Substitutions in a minibinder against a Catenovulum Fis family transcriptional regulator

The starting design was a 93-residue minibinder that sat against a Fis family transcriptional regulator from Catenovulum, or possibly one domain of it, using mainly two helices and a loop. All structures and binding effects described here were computed, not measured.

Target sequence: MNKKQIKKTEKQIIEQLTKVCHLALAQIEGFVWLTHKVNYDQLQSSLIVICVFDTQASASQAQLKQQQITLKDWIVEHLKTVNICLNKPDKQIKLDNEQACEKQHQGNWHARISQL

Starting design: MKEKMEEVASAISEGNLEKAAEKLAELMEVLDGKFNSSDTDEFVELLKEKGVTYEELEAFFDYYLDNVDLDSDHSRMSTTGFSPPVLYKLENN

This is the structural model for those sequences.
Amino acid sequence: MNKKQIKKTEKQIIEQLTKVCHLALAQIEGFVWLTHKVNYDQLQSSLIVICVFDTQASASQAQLKQQQITLKDWIVEHLKTVNICLNKPDKQIKLDNEQACEKQHQGNWHARISQL
Amino acid sequence: MKEKMEEVASAISEGNLEKAAEKLAELMEVLDGKFNSSDTDEFVELLKEKGVTYEELEAFFDYYLDNVDLDSDHSRMSTTGFSPPVLYKLENN
């Protein structure tokens, strides 16, 4: 992708993930933010969305309530509107929490996410 | 860090989008990915104190995306991780 196409696509991803973030903040207890990682040489296979919860307990509760499926469906549907179809959504959409990042990476999300 | 957040909020409230973008990029670089939901809560309170509206903040974040170099490692965290919760919380506190 050229630099102009990358910028347009990045803006589209941010806009769609903002909508998902706001849905999750309104409806999923303990959800606090999400972020993404992408390599534009391999967009549809490399795009990873990390959904972050405030605590380990709230993240575990979300999985017990199958809210990771709700997040996956929202992310898949919103990205589809901008012609982004994730190759393996179950592997490309991850749940995480702020307590784990504090314990394992001293709160450094850049370090934690770069391992993916 | 509170002082850097205050600089960003003040520049937004003044309508100085270029200065606000510069200060936000500096803040994200200093943080180097070490932000949590408590930081977004604090920034929202500063924005409210300055009287920044949702529409002003949305316009600033659009400006930031279009006018700041996004090649740095921390820019994706600022644009998808930091900005969306701040926008939501400003409207829905």

Binder helix 5 provided much of the interface. Its R76 formed a salt bridge with target E10, while M77, T80, P85 and Y88 rested against target I113, H36, W33 and H22, respectively. On helix 4, L65 and D66 met target K11. The backbone of binder loop residues G33 and F35 hydrogen-bonded to target W109, and the nearby S37 bonded to target E98. Each variant was built on the running best, initially this design, and compared with it.

With L65V+G81D, predicted binding was much weaker. Binder L65 had packed against target K11 and I14, whereas valine only grazed K7. Aspartate met target H110 in a different pose, away from the W33 strand that glycine had skirted. Lost nonpolar contact or a charge beside that strand could have been responsible.

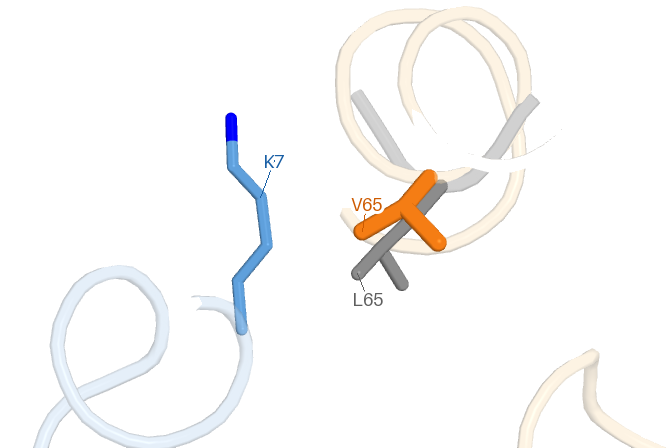
L65V near target K7, with the old binder overlaid on the new pose (old side chain gray, new orange, target residues blue). Throughout, dashed lines are the polar contacts of just the one model drawn; some don't hold up in repeat predictions, and the text doesn't count them.

S37P was predicted to weaken binding greatly. Serine had touched target V32 and bonded to E98 through both backbone and side chain. Proline, which has neither an amide hydrogen nor a hydroxyl, lay against target W109 instead. The pose shifted and binder K34 and F35 lost their contacts, suggesting that the neighboring loop had been dislodged.

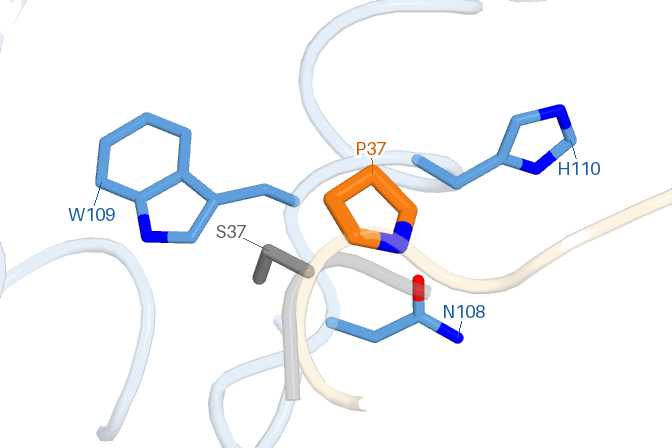
S37P with target N108, W109 and H110, the old binder overlaid on the new pose.

The predicted effect of N36S+R76Q was strongly negative. Binder N36 had touched target E98, and R76 had paired with E10 and leaned on H36. Neutral glutamine cannot form that salt bridge, a plausible cause, but the variant could not be placed reliably, so its contacts were unknown.

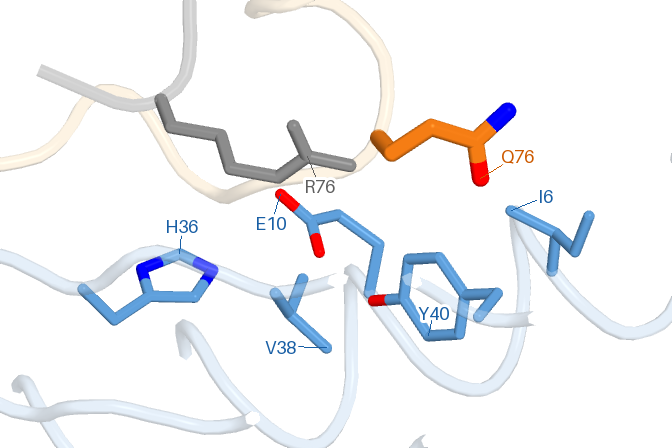
R76Q with target E10, H36 and Y40, the variant overlaid on the earlier pose.

For Y54F+L65I, predicted affinity was far lower. Binder position 54 lost only a faint contact with target H22, and isoleucine still covered K11 and I14 while adding K7. However, the pose shifted and binder F35 lost its hydrogen bond to target W109. The local contacts did not explain so large a loss.

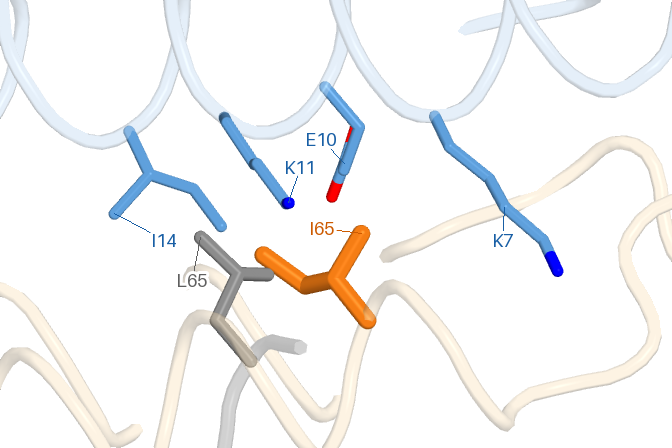
L65I beside target K7, E10, K11 and I14.

N36R+S37K was predicted to be very harmful. Both binder positions had contacted target E98, but in a shifted pose the new side chains merely brushed the target loop around G107. Binder F35 also lost its hold on target W33 and W109. The long, positive side chains evidently did not exploit the nearby glutamate.

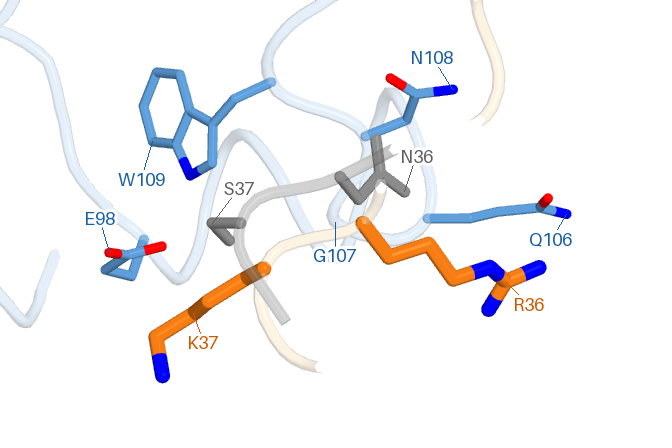
N36R+S37K with target E98 and Q106 to W109, the old binder overlaid on the new pose.

Y54K+G81K gave much weaker predicted binding. Binder K54 had no stable partner, while K81 lay against target W33, which glycine had scarcely reached. Binder F35 lost its contacts with target W33 and W109, and S37 left V32. Lysine at 81 may have crowded the loop, although its effect was not isolated.

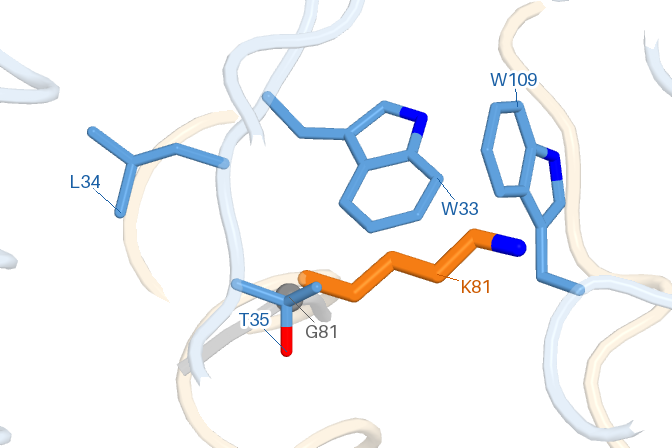
G81K with target W33, L34, T35 and W109.

L65Y+P85T was predicted to strengthen binding and became the running best. Tyrosine covered target K11 and I14, as leucine had. Threonine exchanged proline's contact with target W33 for packing against L25 and a hydrogen bond to the V32 backbone. That bond, unavailable to proline, offered a plausible explanation, though the substitutions came together and other contacts also formed, including one from binder V68 to target K7.

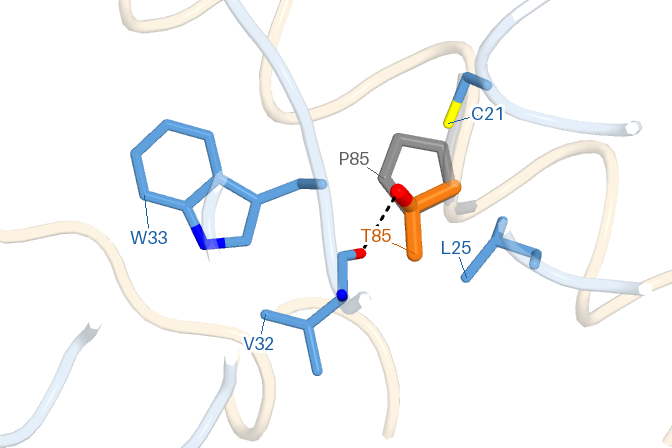
P85T among target C21, L25, V32 and W33.

Predicted affinity was much lower with Y88Q. The binder's tyrosine had spanned target H22, L25 and A26, but glutamine reached only L25. A new hydrogen bond to that residue's backbone apparently could not replace the broad aromatic surface. Binder D62 also lost a salt bridge with target K11.

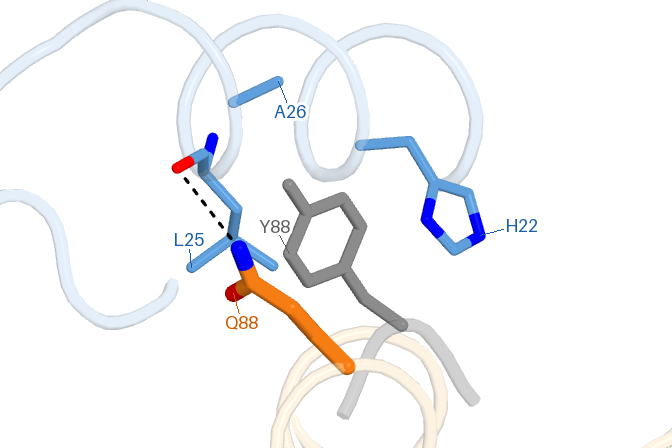
Y88Q facing target H22, L25 and A26.

D73E+M77Q had a large negative predicted effect. Binder position 73 went from skimming target V38 and H110 to touching K37. Methionine had nestled among target T35, W109, H110 and I113, whereas glutamine packed only against I113 and made a backbone hydrogen bond to T35. A polar amide probably suited this largely nonpolar pocket less well.

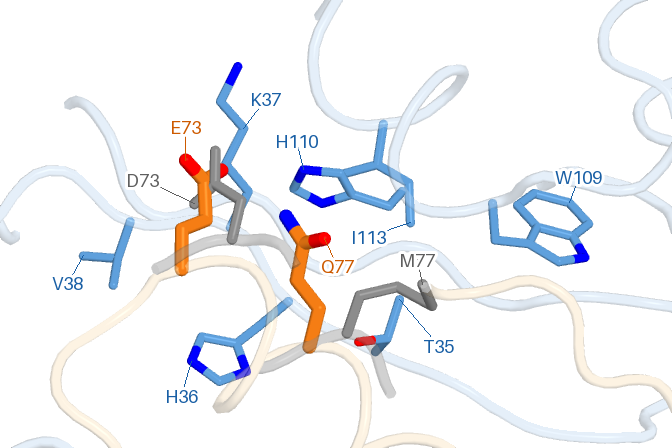
D73E+M77Q with target T35, K37, W109, H110 and I113.

F35T+P84N was predicted to weaken binding sharply. Binder F35 had rested on target W33 and bonded to W109, while P84 had lain against T18 and C21 and bonded to H22. Both polar replacements made only glancing contacts, and the pose shifted. Losing either nonpolar ring could have mattered.

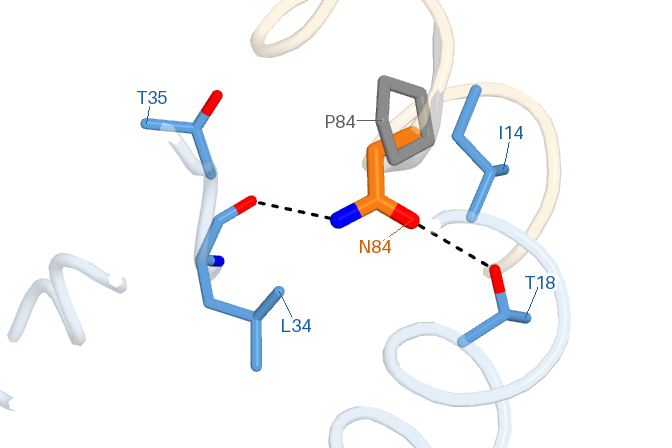
P84N with target I14, T18, L34 and T35, the old binder overlaid on the new pose.

D69Y left predicted binding essentially unchanged. The binder's aspartate had only grazed target K7, while tyrosine packed against E10 and hydrogen-bonded to it. Binder D66 and V68 lost contacts with target K11 and K7, perhaps offsetting the gain. The substitution was not retained.

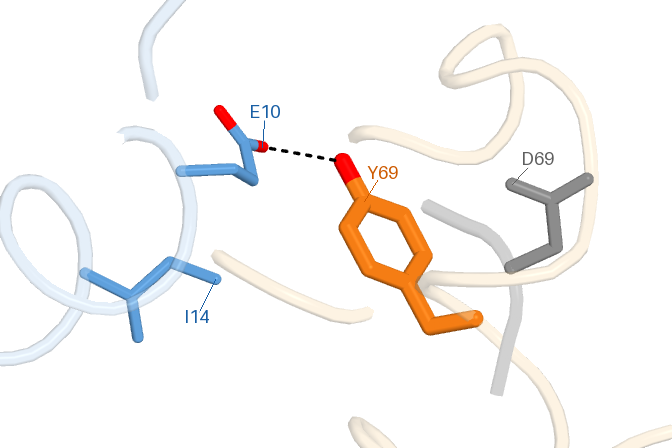
D69Y next to target E10 and I14.

G81A was predicted to be helpful and joined the running best. Its methyl group packed against target W33, which glycine had hardly reached, and alanine also generally stabilizes helices. Given the earlier aspartate and lysine variants, a small nonpolar side chain seemed to fit this binder position best.

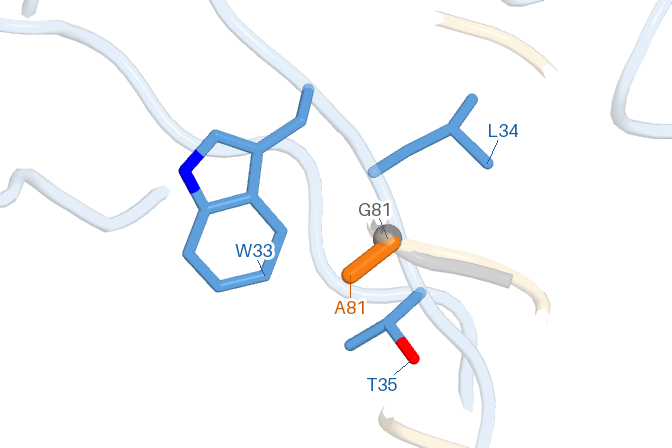
G81A against target W33, L34 and T35.

For G33A+K34Y, predicted affinity was about the same, and the pair was not kept. Binder A33 preserved the backbone hydrogen bond with target W109, which requires no particular side chain. Tyrosine added target G107 to the N108 contact that lysine had made, while binder M77 lost packing against target T35 and W109.

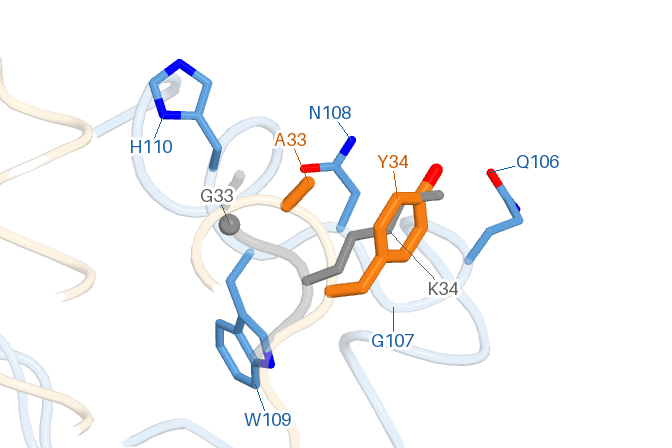
G33A+K34Y along target Q106 to H110.

L87I was predicted to be harmless but offered no advantage, and was set aside. Binder L87 had lightly touched target T18 and H22. Isoleucine sat more firmly against H22, an apparently inconsequential gain at the margin of the interface.

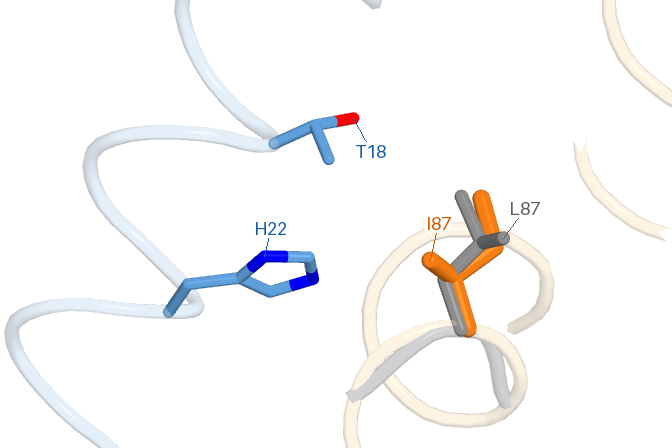
L87I near target T18 and H22.

With L87Y+Y88R, the predicted effect was strongly negative. Binder Y87 packed against target T18 and H22 more closely than leucine had, but arginine kept only L25 of the three target residues that Y88 had covered. Binder D66, R76 and M77 also lost contacts. Together with Y88Q, this pointed to the missing ring at 88 as the likelier cause.

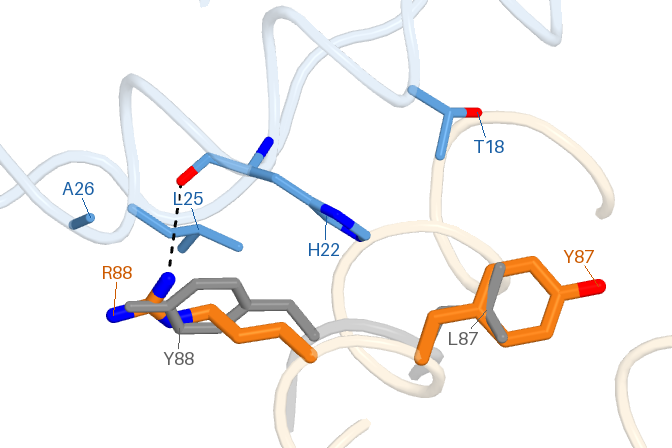
L87Y+Y88R with target T18, H22, L25 and A26.

Predicted binding was stronger with Y65L+H74Q, which became the running best. The restored leucine covered target K11 and I14, as tyrosine had, and glutamine took over histidine's contact with target H110. Binder M77 lost some packing, so the contacts did not account for the gain. Tyrosine at 65 was evidently dispensable.

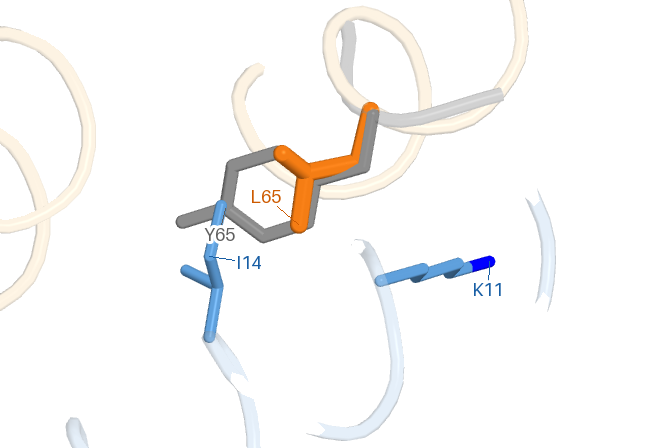
Y65L against target K11 and I14.

S37A made no appreciable difference to predicted affinity and was not adopted. Alanine lost the side-chain hydrogen bond to target E98 but kept the backbone bond and the V32 contact. Alongside the proline and lysine variants, this suggested that small size and a free backbone amide mattered more than the hydroxyl.

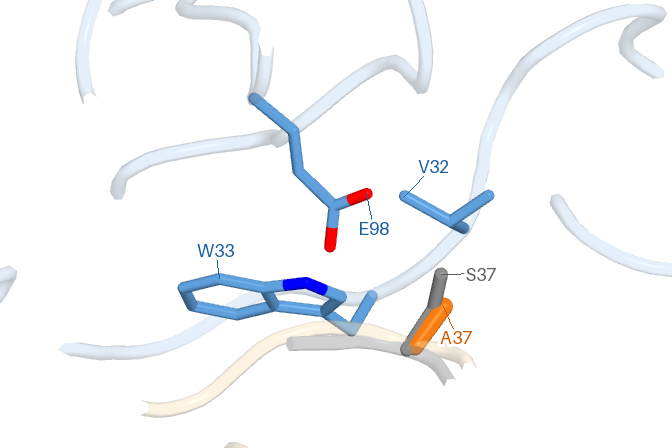
S37A with target V32, W33 and E98.

The predicted effect of N36I was neutral, so asparagine stayed. Either side chain only brushed target E98 in this background, consistent with a minor role for the position. Binder M77 regained contact with target T35 and W109 without evident benefit.

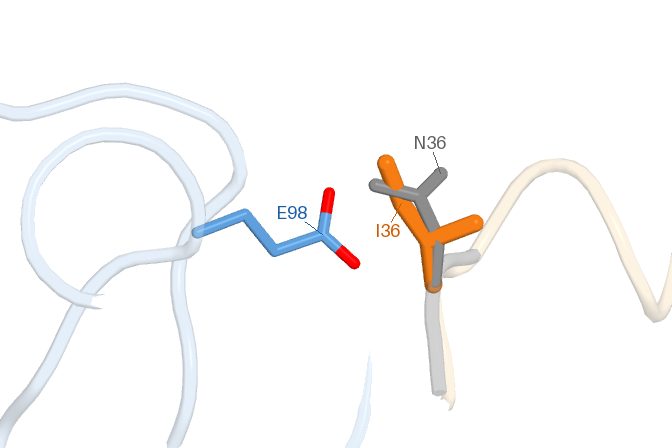
N36I near target E98.

S83L likewise left predicted binding at about the same level and was not carried forward. Binder S83 had skimmed target I14, and leucine found no lasting partner, so its extra nonpolar surface apparently went unused.

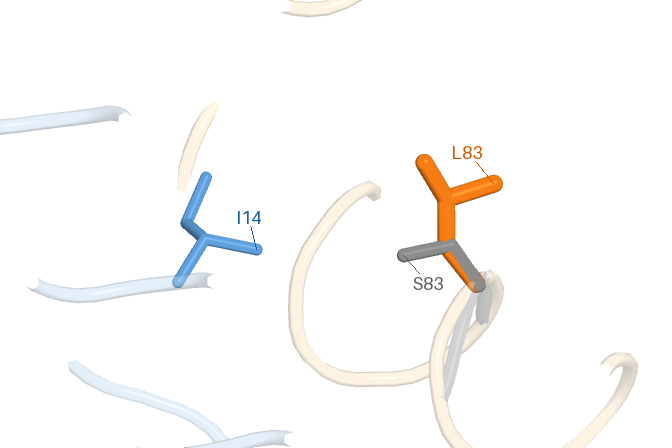
S83L near target I14.

The best design overall carried H74Q+G81A+P85T, with position 65 back to leucine. Its interface was modelled with confidence, and its predicted binding was much stronger than that of the starting design.

Final design: MKEKMEEVASAISEGNLEKAAEKLAELMEVLDGKFNSSDTDEFVELLKEKGVTYEELEAFFDYYLDNVDLDSDQSRMSTTAFSPTVLYKLENN

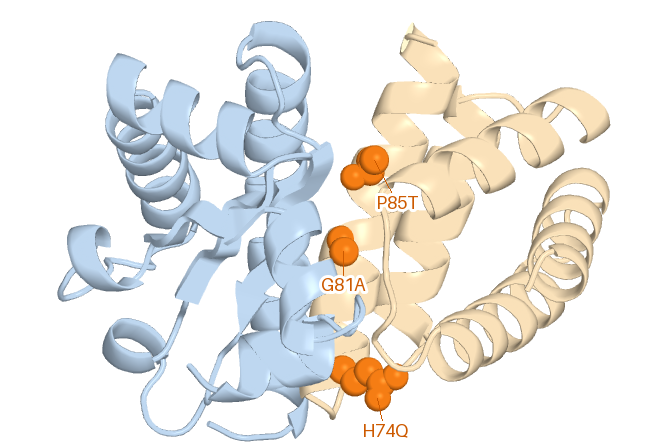
The final complex, with the target pale blue, the binder pale orange and side chains that differ from the start shown as orange spheres.

Overall, the predictions favored a binder anchored by helix 5, with an aromatic residue at 88 across target H22, L25 and A26, alanine at 81 against W33, and methionine at 77 near H110 and I113. Proline at 84, threonine at 80 and arginine at 76, paired with target E10, completed this face. Threonine at 85 and glutamine at 74 were favored only as parts of paired substitutions. Elsewhere, the favored binder had leucine at 65 over target K11 and I14, aspartates near target K7 and K11, phenylalanine at 35 on target W33, and a small residue at 37 whose backbone could bond to target E98.

The predictions most clearly disfavored proline at binder position 37 and loss of the ring at 88. With less certainty, because these came in pairs, they also argued against charge at 37 or 81, polar replacements at 35, 77 or 84, valine or isoleucine at 65, and removal of the positive charge at 76.